# Designing a nanobody against a phage VRR-NUC protein

The target is a VRR-NUC domain-containing protein from an uncultured Caudovirales phage.

Target sequence: MKELTASQITAQAIKILESRFCFVWRQNNLAVRGRTFTGLKGVPDIIGYQKHTGVSVYCEVKTKTDKVSQYQIDFMNKAKTSGCHCLIATDVDGEVTLKEWPNY

Starting nanobody, numbered sequentially rather than by an antibody scheme: QVQLVESGGGLVQAGGSLRLSCAASGSISSINWMGWYRQAPGKQRELVAAISSGGRTDYADSVKGRFTISRDNAKNTVYLQMNSLKPGDTAVYYCNLYEGGLLRPTDYWGQGTQVTVSS

Predicted complex (target, then binder):
């Protein structure tokens, strides 16, 4: 089965979350050549909120080879403790699966 | 364990109005969305309008200002008032009940009702 790229997982995860009545978008966390990255480290790839409750939604995208950074763990654990929806999107046999952010 | 009964479809001339109803029965979660999706031949099913148990609404851009969704929580019934109908609104309209949040979603679907808008 063909493995999904990070971009493909992100696009599909956004569609899934939208179908579950969330307003979400892709967050650009990459530094640009010639500019200093001034954003908060560990912010997940997908950000938004659940329309019914207004609760923030954070979804990290991981391919099979991606590692979870300590910055990501720190961000997500703080968000989860604060009552945000913290999720991880992965490729399972060519289909995107959403799960709760694991306890690291 | 949830049944959805739709009514109100039919044939109408462009510029006319229709009102769709959908009554839900069975074991329904207190936090849910009810609404309408539509599917025209050769097209994918699309959201038309939805309303949460708390009263928040979501409309497709193509129907804003023409369609109004409302809900009677005591009857677990959702209504779609469709005004200023256009031939492009012709489709099968499906009632939907969505529950289970982000991780355990459950969708229930009605049988669909045909809406045909003649020019």
């Amino acid at each position: 089965m063909k493995e999904l790229t990070a971009s493909q997982i992100t696009a599909q995860a956004i569609k899934i979350l939208e179908s579950r009545f969330c307003f979400v978008w892709r967050q650009n966390n990459l530094a640009v050549r010639g500019r200093t990255f001034t954003g908060l480290k560990g912010v997940p790839d997908i950000i938004g909120y659940q329309k019914h409750t207004g609760v923030s939604v954070y979804c990290e995208v991981k391919t099979k080879t991606d590692k979870v950074s300590q910055y990501q763990i720190d961000f997500m654990n703080k968000a989860k403790t604060s009552g945000c929806h913290c999720l991880i999107a992965t490729d399972v046999d060519g289909e995107v699966t959403l799960k709760e952010w694991p306890n690291y | 364990q949830v049944q959805l009964v739709e009514s109100g479809g039919g044939l109408v001339q462009a510029g006319g109005s229709l009102r769709l109803s959908c009554a839900a029965s069975g074991s329904i979660s207190s936090i849910n969305w009810m609404g309408w999706y539509r599917q025209a031949p050769g097209k994918q099913r699309e959201l038309v309008a939805a309303i949460s148990s708390g009263g928040r609404t979501d409309y497709a851009d193509s129907v804003k200002g023409r369609f109004t969704i409302s809900r009677d929580n005591a009857k677990n019934t959702v209504y779609l008032q469709m005004n200023s109908l256009k031939p492009g609104d012709t489709a099968v309209y499906y009632c939907n009940l969505y529950e289970g949040g982000l991780l355990r979603p459950t969708d229930y679907w009605g049988q669909g009702t045909q809406v045909t808008v003649s020019s």

Every structure and binding outcome here is computed, not measured.

## Step 1: Y98F

Q: What does Y98F do in the nanobody's CDR3?

A: The prediction is essentially unchanged, and the starting design remains the baseline. Phe98 rests against target Arg20 and Phe21 just as Tyr98 does, which suggests that the hydroxyl adds little.

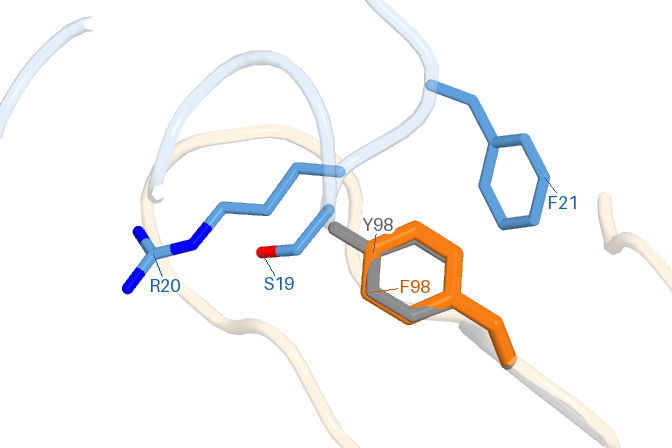
Y98F near target Arg20 and Phe21, with the old side chain gray, the new one orange and target residues blue. Throughout, dashed lines are the polar contacts of just the one model drawn; only those that persist from model to model count as bonds in the text.

## Step 2: R56H

Q: How does R56H in CDR2 fare?

A: It brings a predicted gain and becomes the baseline. Arg56 lies against target His52 and hydrogen-bonds to its backbone, while the shorter His56 keeps only the packing.

Nearby, binder Trp33 gains a hydrogen bond to His52, and binder Asp58 adds packing to its salt bridge with target Lys51. Binder Ile31 and Ser52 largely withdraw from His52, costing Ser52 its hydrogen bond. The benefit may come from this rearrangement.

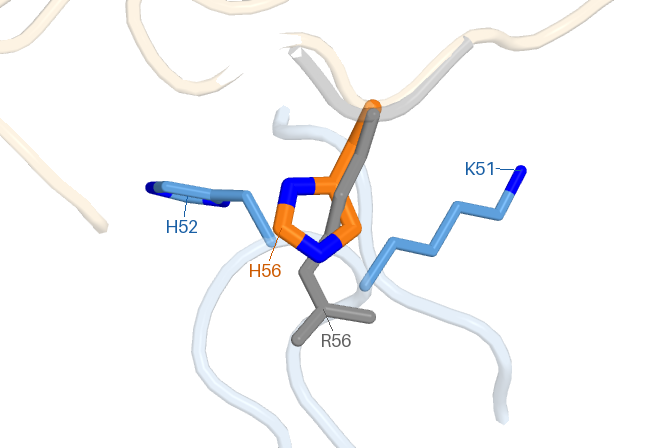
R56H beside target Lys51 and His52.

## Step 3: H56R and Y98R

Q: What if H56R in CDR2 accompanies Y98R in CDR3?

A: The pair is strongly disfavored by the calculation, which finds no reliable binding pose. Since H56R merely restores the starting residue, Y98R is the likely cause of the collapse. It replaces a ring lying against target Arg20 and Phe21 with a positive charge that Arg20 may repel. The baseline stands.

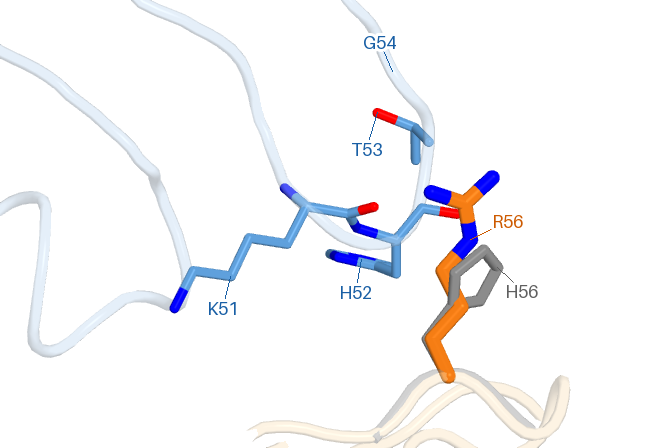
H56R near target Lys51 and His52, overlaid on the baseline pose.

## Step 4: L102S and L103Y

Q: What comes of L102S and L103Y, neighbors in CDR3?

A: A large predicted loss, with no dependable pose, so neither is kept. In the baseline, Leu102 touches target Cys22 and His85, and its backbone hydrogen-bonds to Arg20. Leu103 lies across target Leu87, Lys99 and Glu100. Serine removes nonpolar surface and tyrosine adds bulk, and either could upset the fit.

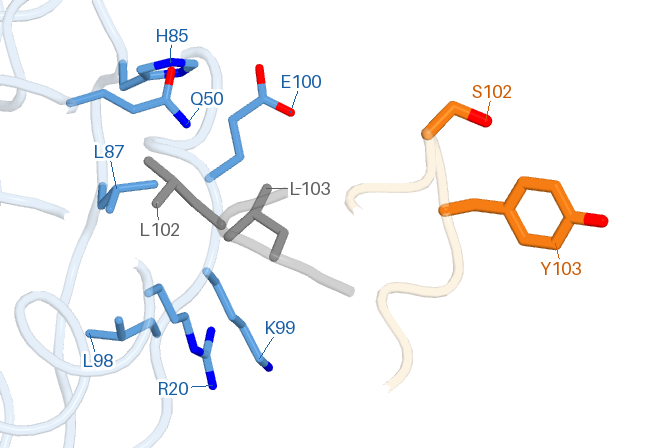
L102S and L103Y near target Arg20, His85 and Leu87, overlaid on the baseline pose.

## Step 5: S52H and D58Y

Q: How does CDR2 respond to S52H with D58Y?

A: The variant comes out far behind in the prediction and is dropped. No convincing complex forms. Tyrosine cannot reproduce Asp58's salt bridge to target Lys51, and histidine may crowd the spot where binder Ser52 only grazes target His52. Their effects cannot be separated here.

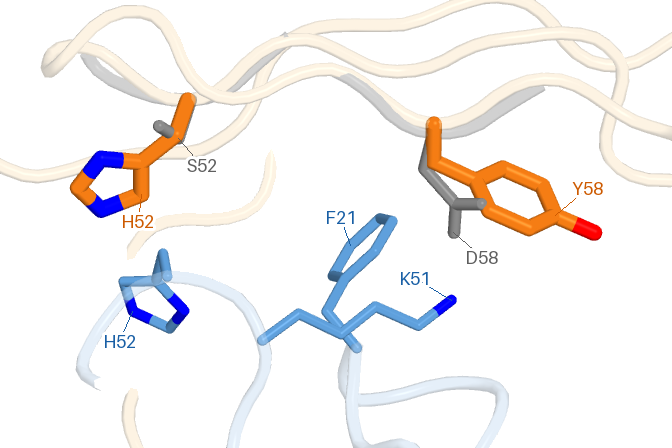
S52H and D58Y near target Phe21, Lys51 and His52, overlaid on the baseline pose.

## Step 6: W33Y and E99Q

Q: Where do W33Y in CDR1 and E99Q in CDR3 lead?

A: Together they are predicted to weaken binding, so the baseline holds. Tyr33 still meets target Phe21 and His52 but lacks tryptophan's contact with Lys51 and its hydrogen bond to His52. Binder position 99 has no stable target contact as either residue. The visible losses are at position 33, though E99Q could act indirectly.

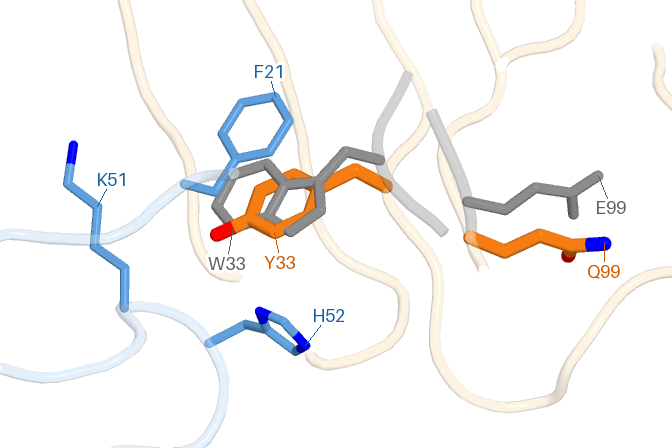
W33Y and E99Q, with target Phe21, Lys51 and His52.

## Step 7: L103W

Q: What is the effect of L103W in CDR3?

A: It is inferior by the score and is set aside. Trp103 covers the same target residues as leucine: Leu87, Lys99 and Glu100. Binder Leu102 picks up target Val57 and Leu87, while binder Asp58 loses its packing against Lys51. These mixed changes do not clearly explain the result.

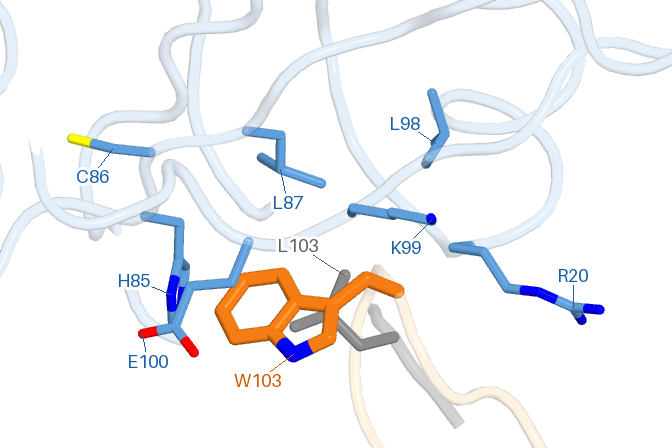
L103W beside target Leu87, Lys99 and Glu100.

## Step 8: W33I and A50I

Q: What happens with W33I in CDR1 and A50I in CDR2?

A: Modelled binding weakens sharply, no trustworthy pose emerges, and both are discarded. Binder Trp33 and Ala50 share target Phe21 as a partner. Isoleucine at 33 offers neither a broad ring nor a side-chain hydrogen bond to target His52, while at 50 it may need more room than alanine leaves.

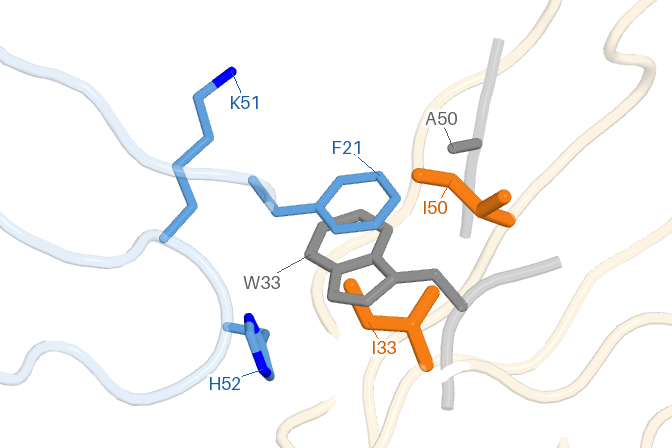
W33I and A50I near target Phe21, Lys51 and His52.

## Step 9: I31L and D58L

Q: How do I31L in CDR1 and D58L in CDR2 perform?

A: The calculation heavily disfavors them and cannot place the nanobody with confidence. Binder Ile31 only brushes target His52, whereas Asp58 pairs with target Lys51. Losing that charge pair is a plausible cause, though I31L may contribute. The baseline is unchanged.

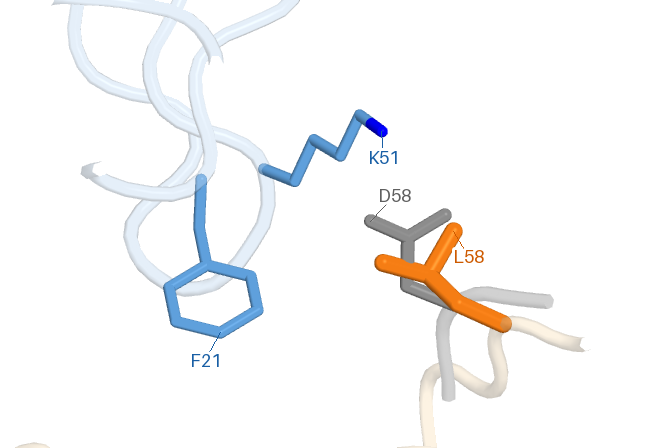
D58L near target Phe21 and Lys51.

## Step 10: L102R and L103Q

Q: What follows from L102R and L103Q in CDR3?

A: The result is far inferior by the score, with no settled pose, and is not carried forward. Both leucines give way to polar side chains on a partly nonpolar target surface that includes Cys22 and Leu87. Arg102 would also bring positive charge near target Arg20.

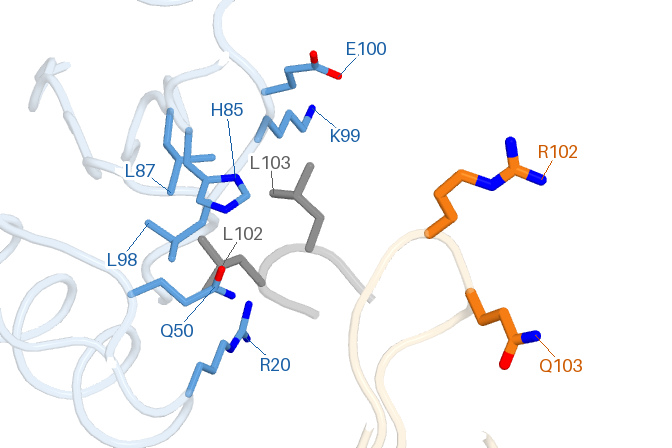
L102R and L103Q near target Arg20, His85 and Leu87, overlaid on the baseline pose.

## Step 11: Y98L and L102F

Q: How does the CDR3 pairing of Y98L and L102F turn out?

A: It gives a large predicted loss and no credible pose, so the baseline stays. Leu98 removes the ring beside target Arg20 and Phe21, and Phe102 puts a larger, stiffer group by target Cys22 and His85. Both new residues are hydrophobic, hinting that shape matters at one or both sites.

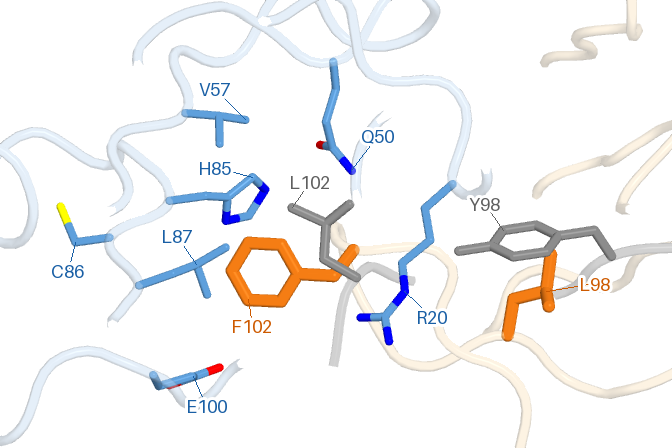
Y98L and L102F, with target Arg20, Val57, His85 and Leu87.

## Step 12: G54L and Y98H

Q: What do G54L in CDR2 and Y98H in CDR3 produce?

A: This pair is favored by the calculation, and both enter the baseline. His98 keeps a ring against target Arg20 and Phe21. Leu54 just reaches target His52, where glycine made no lasting contact.

Binder Leu102 adds packing with target Leu17 and Arg20, and the backbone of binder Leu103 gains a hydrogen bond to Arg20. Binder Asp58 keeps its salt bridge to Lys51 but loses the packing. A better-seated CDR3 may explain the gain, though neither substitution can be credited alone.

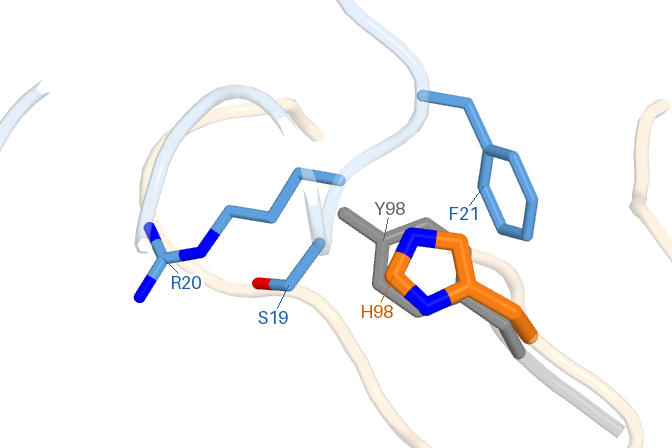
Y98H beside target Arg20 and Phe21.

## Step 13: D58Y

Q: What does D58Y do by itself in CDR2?

A: It comes out behind in the prediction and is dropped. The salt bridge to target Lys51 becomes a glancing touch, and binder Leu103 loses its backbone hydrogen bond to Arg20. Binder His56 gains a hydrogen bond to the Lys51 backbone, apparently too little to compensate.

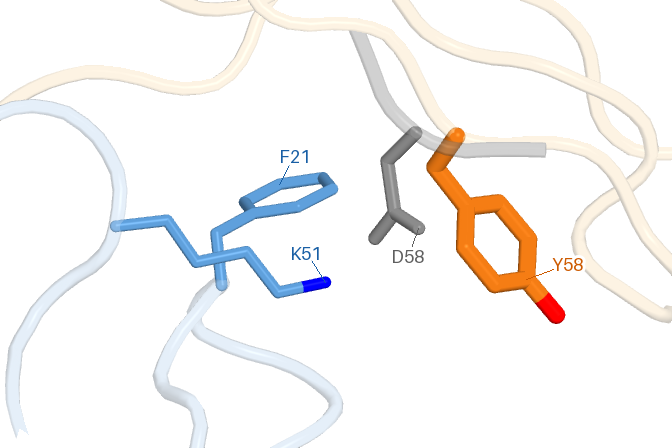
D58Y near target Phe21 and Lys51.

## Step 14: W33Y and L103W

Q: What if W33Y in CDR1 is combined with L103W in CDR3?

A: Predicted binding falls steeply, leaving no reliable pose, and the baseline remains. The pair disturbs two patches at once: binder Trp33 sits on target Phe21, Lys51 and His52, while binder Leu103 spans target Leu87 and Leu98 through Glu100. The two effects may compound.

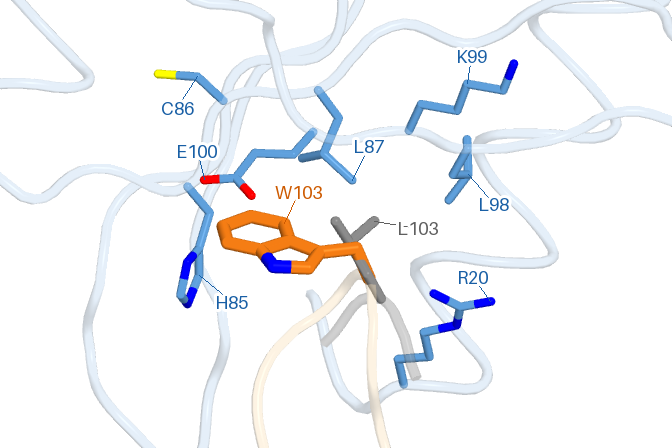
L103W near target Leu87, Leu98, Lys99 and Glu100.

## Step 15: W33Y

Q: How does W33Y fare alone?

A: It is a predicted loss, milder than in step 14, and Trp33 stays. Tyr33 again lacks the contact with target Lys51 and the hydrogen bond to His52, although binder Ile31 now leans on His52. Tryptophan's larger ring and its NH group seem to suit this patch better.

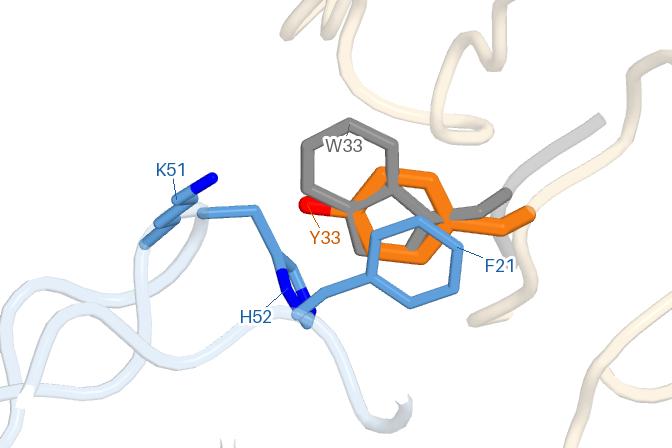
W33Y beside target Phe21, Lys51 and His52.

## Step 16: D58E and L103V

Q: What results from D58E in CDR2 with L103V in CDR3?

A: They are predicted to strengthen binding, and both are kept. The longer Glu58 preserves the salt bridge to target Lys51 and adds packing against Lys51 and Phe21, while binder Trp33 lets go of Lys51.

The smaller Val103 gives up target Leu87 but retains Leu98, Lys99, Glu100 and the backbone hydrogen bond to Arg20. Binder Leu102 trades its packing with target Leu17 and Arg20 for Val57 and Leu87. Either substitution, or both, could drive the gain.

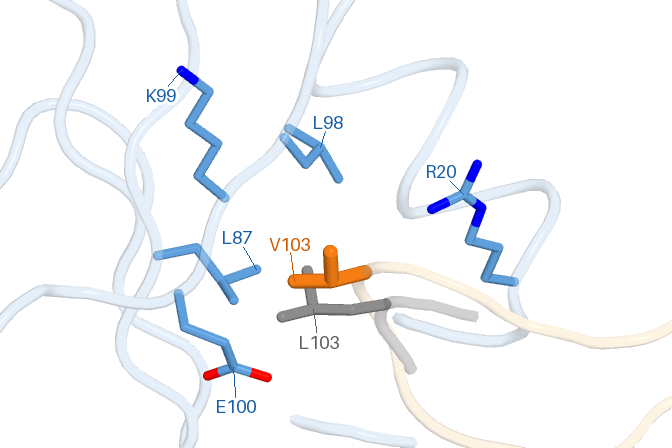
L103V near target Arg20, Leu87, Leu98, Lys99 and Glu100.

## What the target wants

The best design carries G54L, R56H, D58E, Y98H and L103V. It comes out far ahead of the start in the prediction, with a confidently modelled interface.

Final sequence: QVQLVESGGGLVQAGGSLRLSCAASGSISSINWMGWYRQAPGKQRELVAAISSLGHTEYADSVKGRFTISRDNAKNTVYLQMNSLKPGDTAVYYCNLHEGGLVRPTDYWGQGTQVTVSS

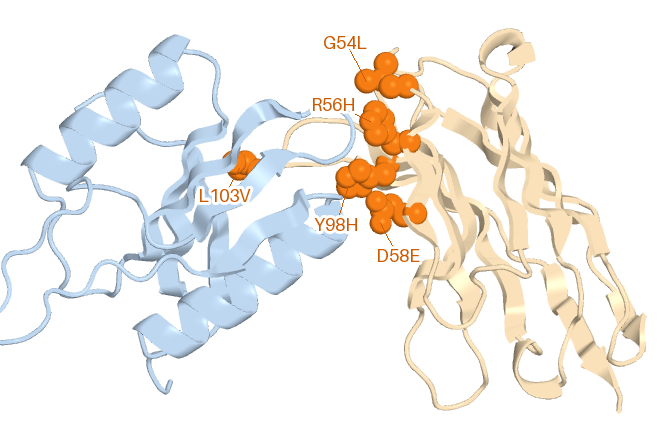
The final complex, with the target pale blue, the nanobody pale orange and the substituted side chains as orange spheres.

At the target's loop residues Phe21, Lys51 and His52, the predictions favor tryptophan at binder position 33 for packing and hydrogen bonding, histidine over arginine at 56, and an acidic residue at 58 to pair with Lys51. Small binder residues Ala50 and Ser52 complete this patch, though larger ones were tried only in pairs.

Beside target Arg20 and Phe21, they favor a ring at binder position 98, with tyrosine, phenylalanine and histidine all accommodated. On the target's strands, they favor leucine at 102 and valine or leucine at 103. Both positions hydrogen-bond through their backbones to Arg20, against which binder Pro105 also rests.

The predictions argue against replacing Trp33, removing the charge at 58, placing arginine at 98, adding a bulky aromatic at 103, or making 102 and 103 polar together.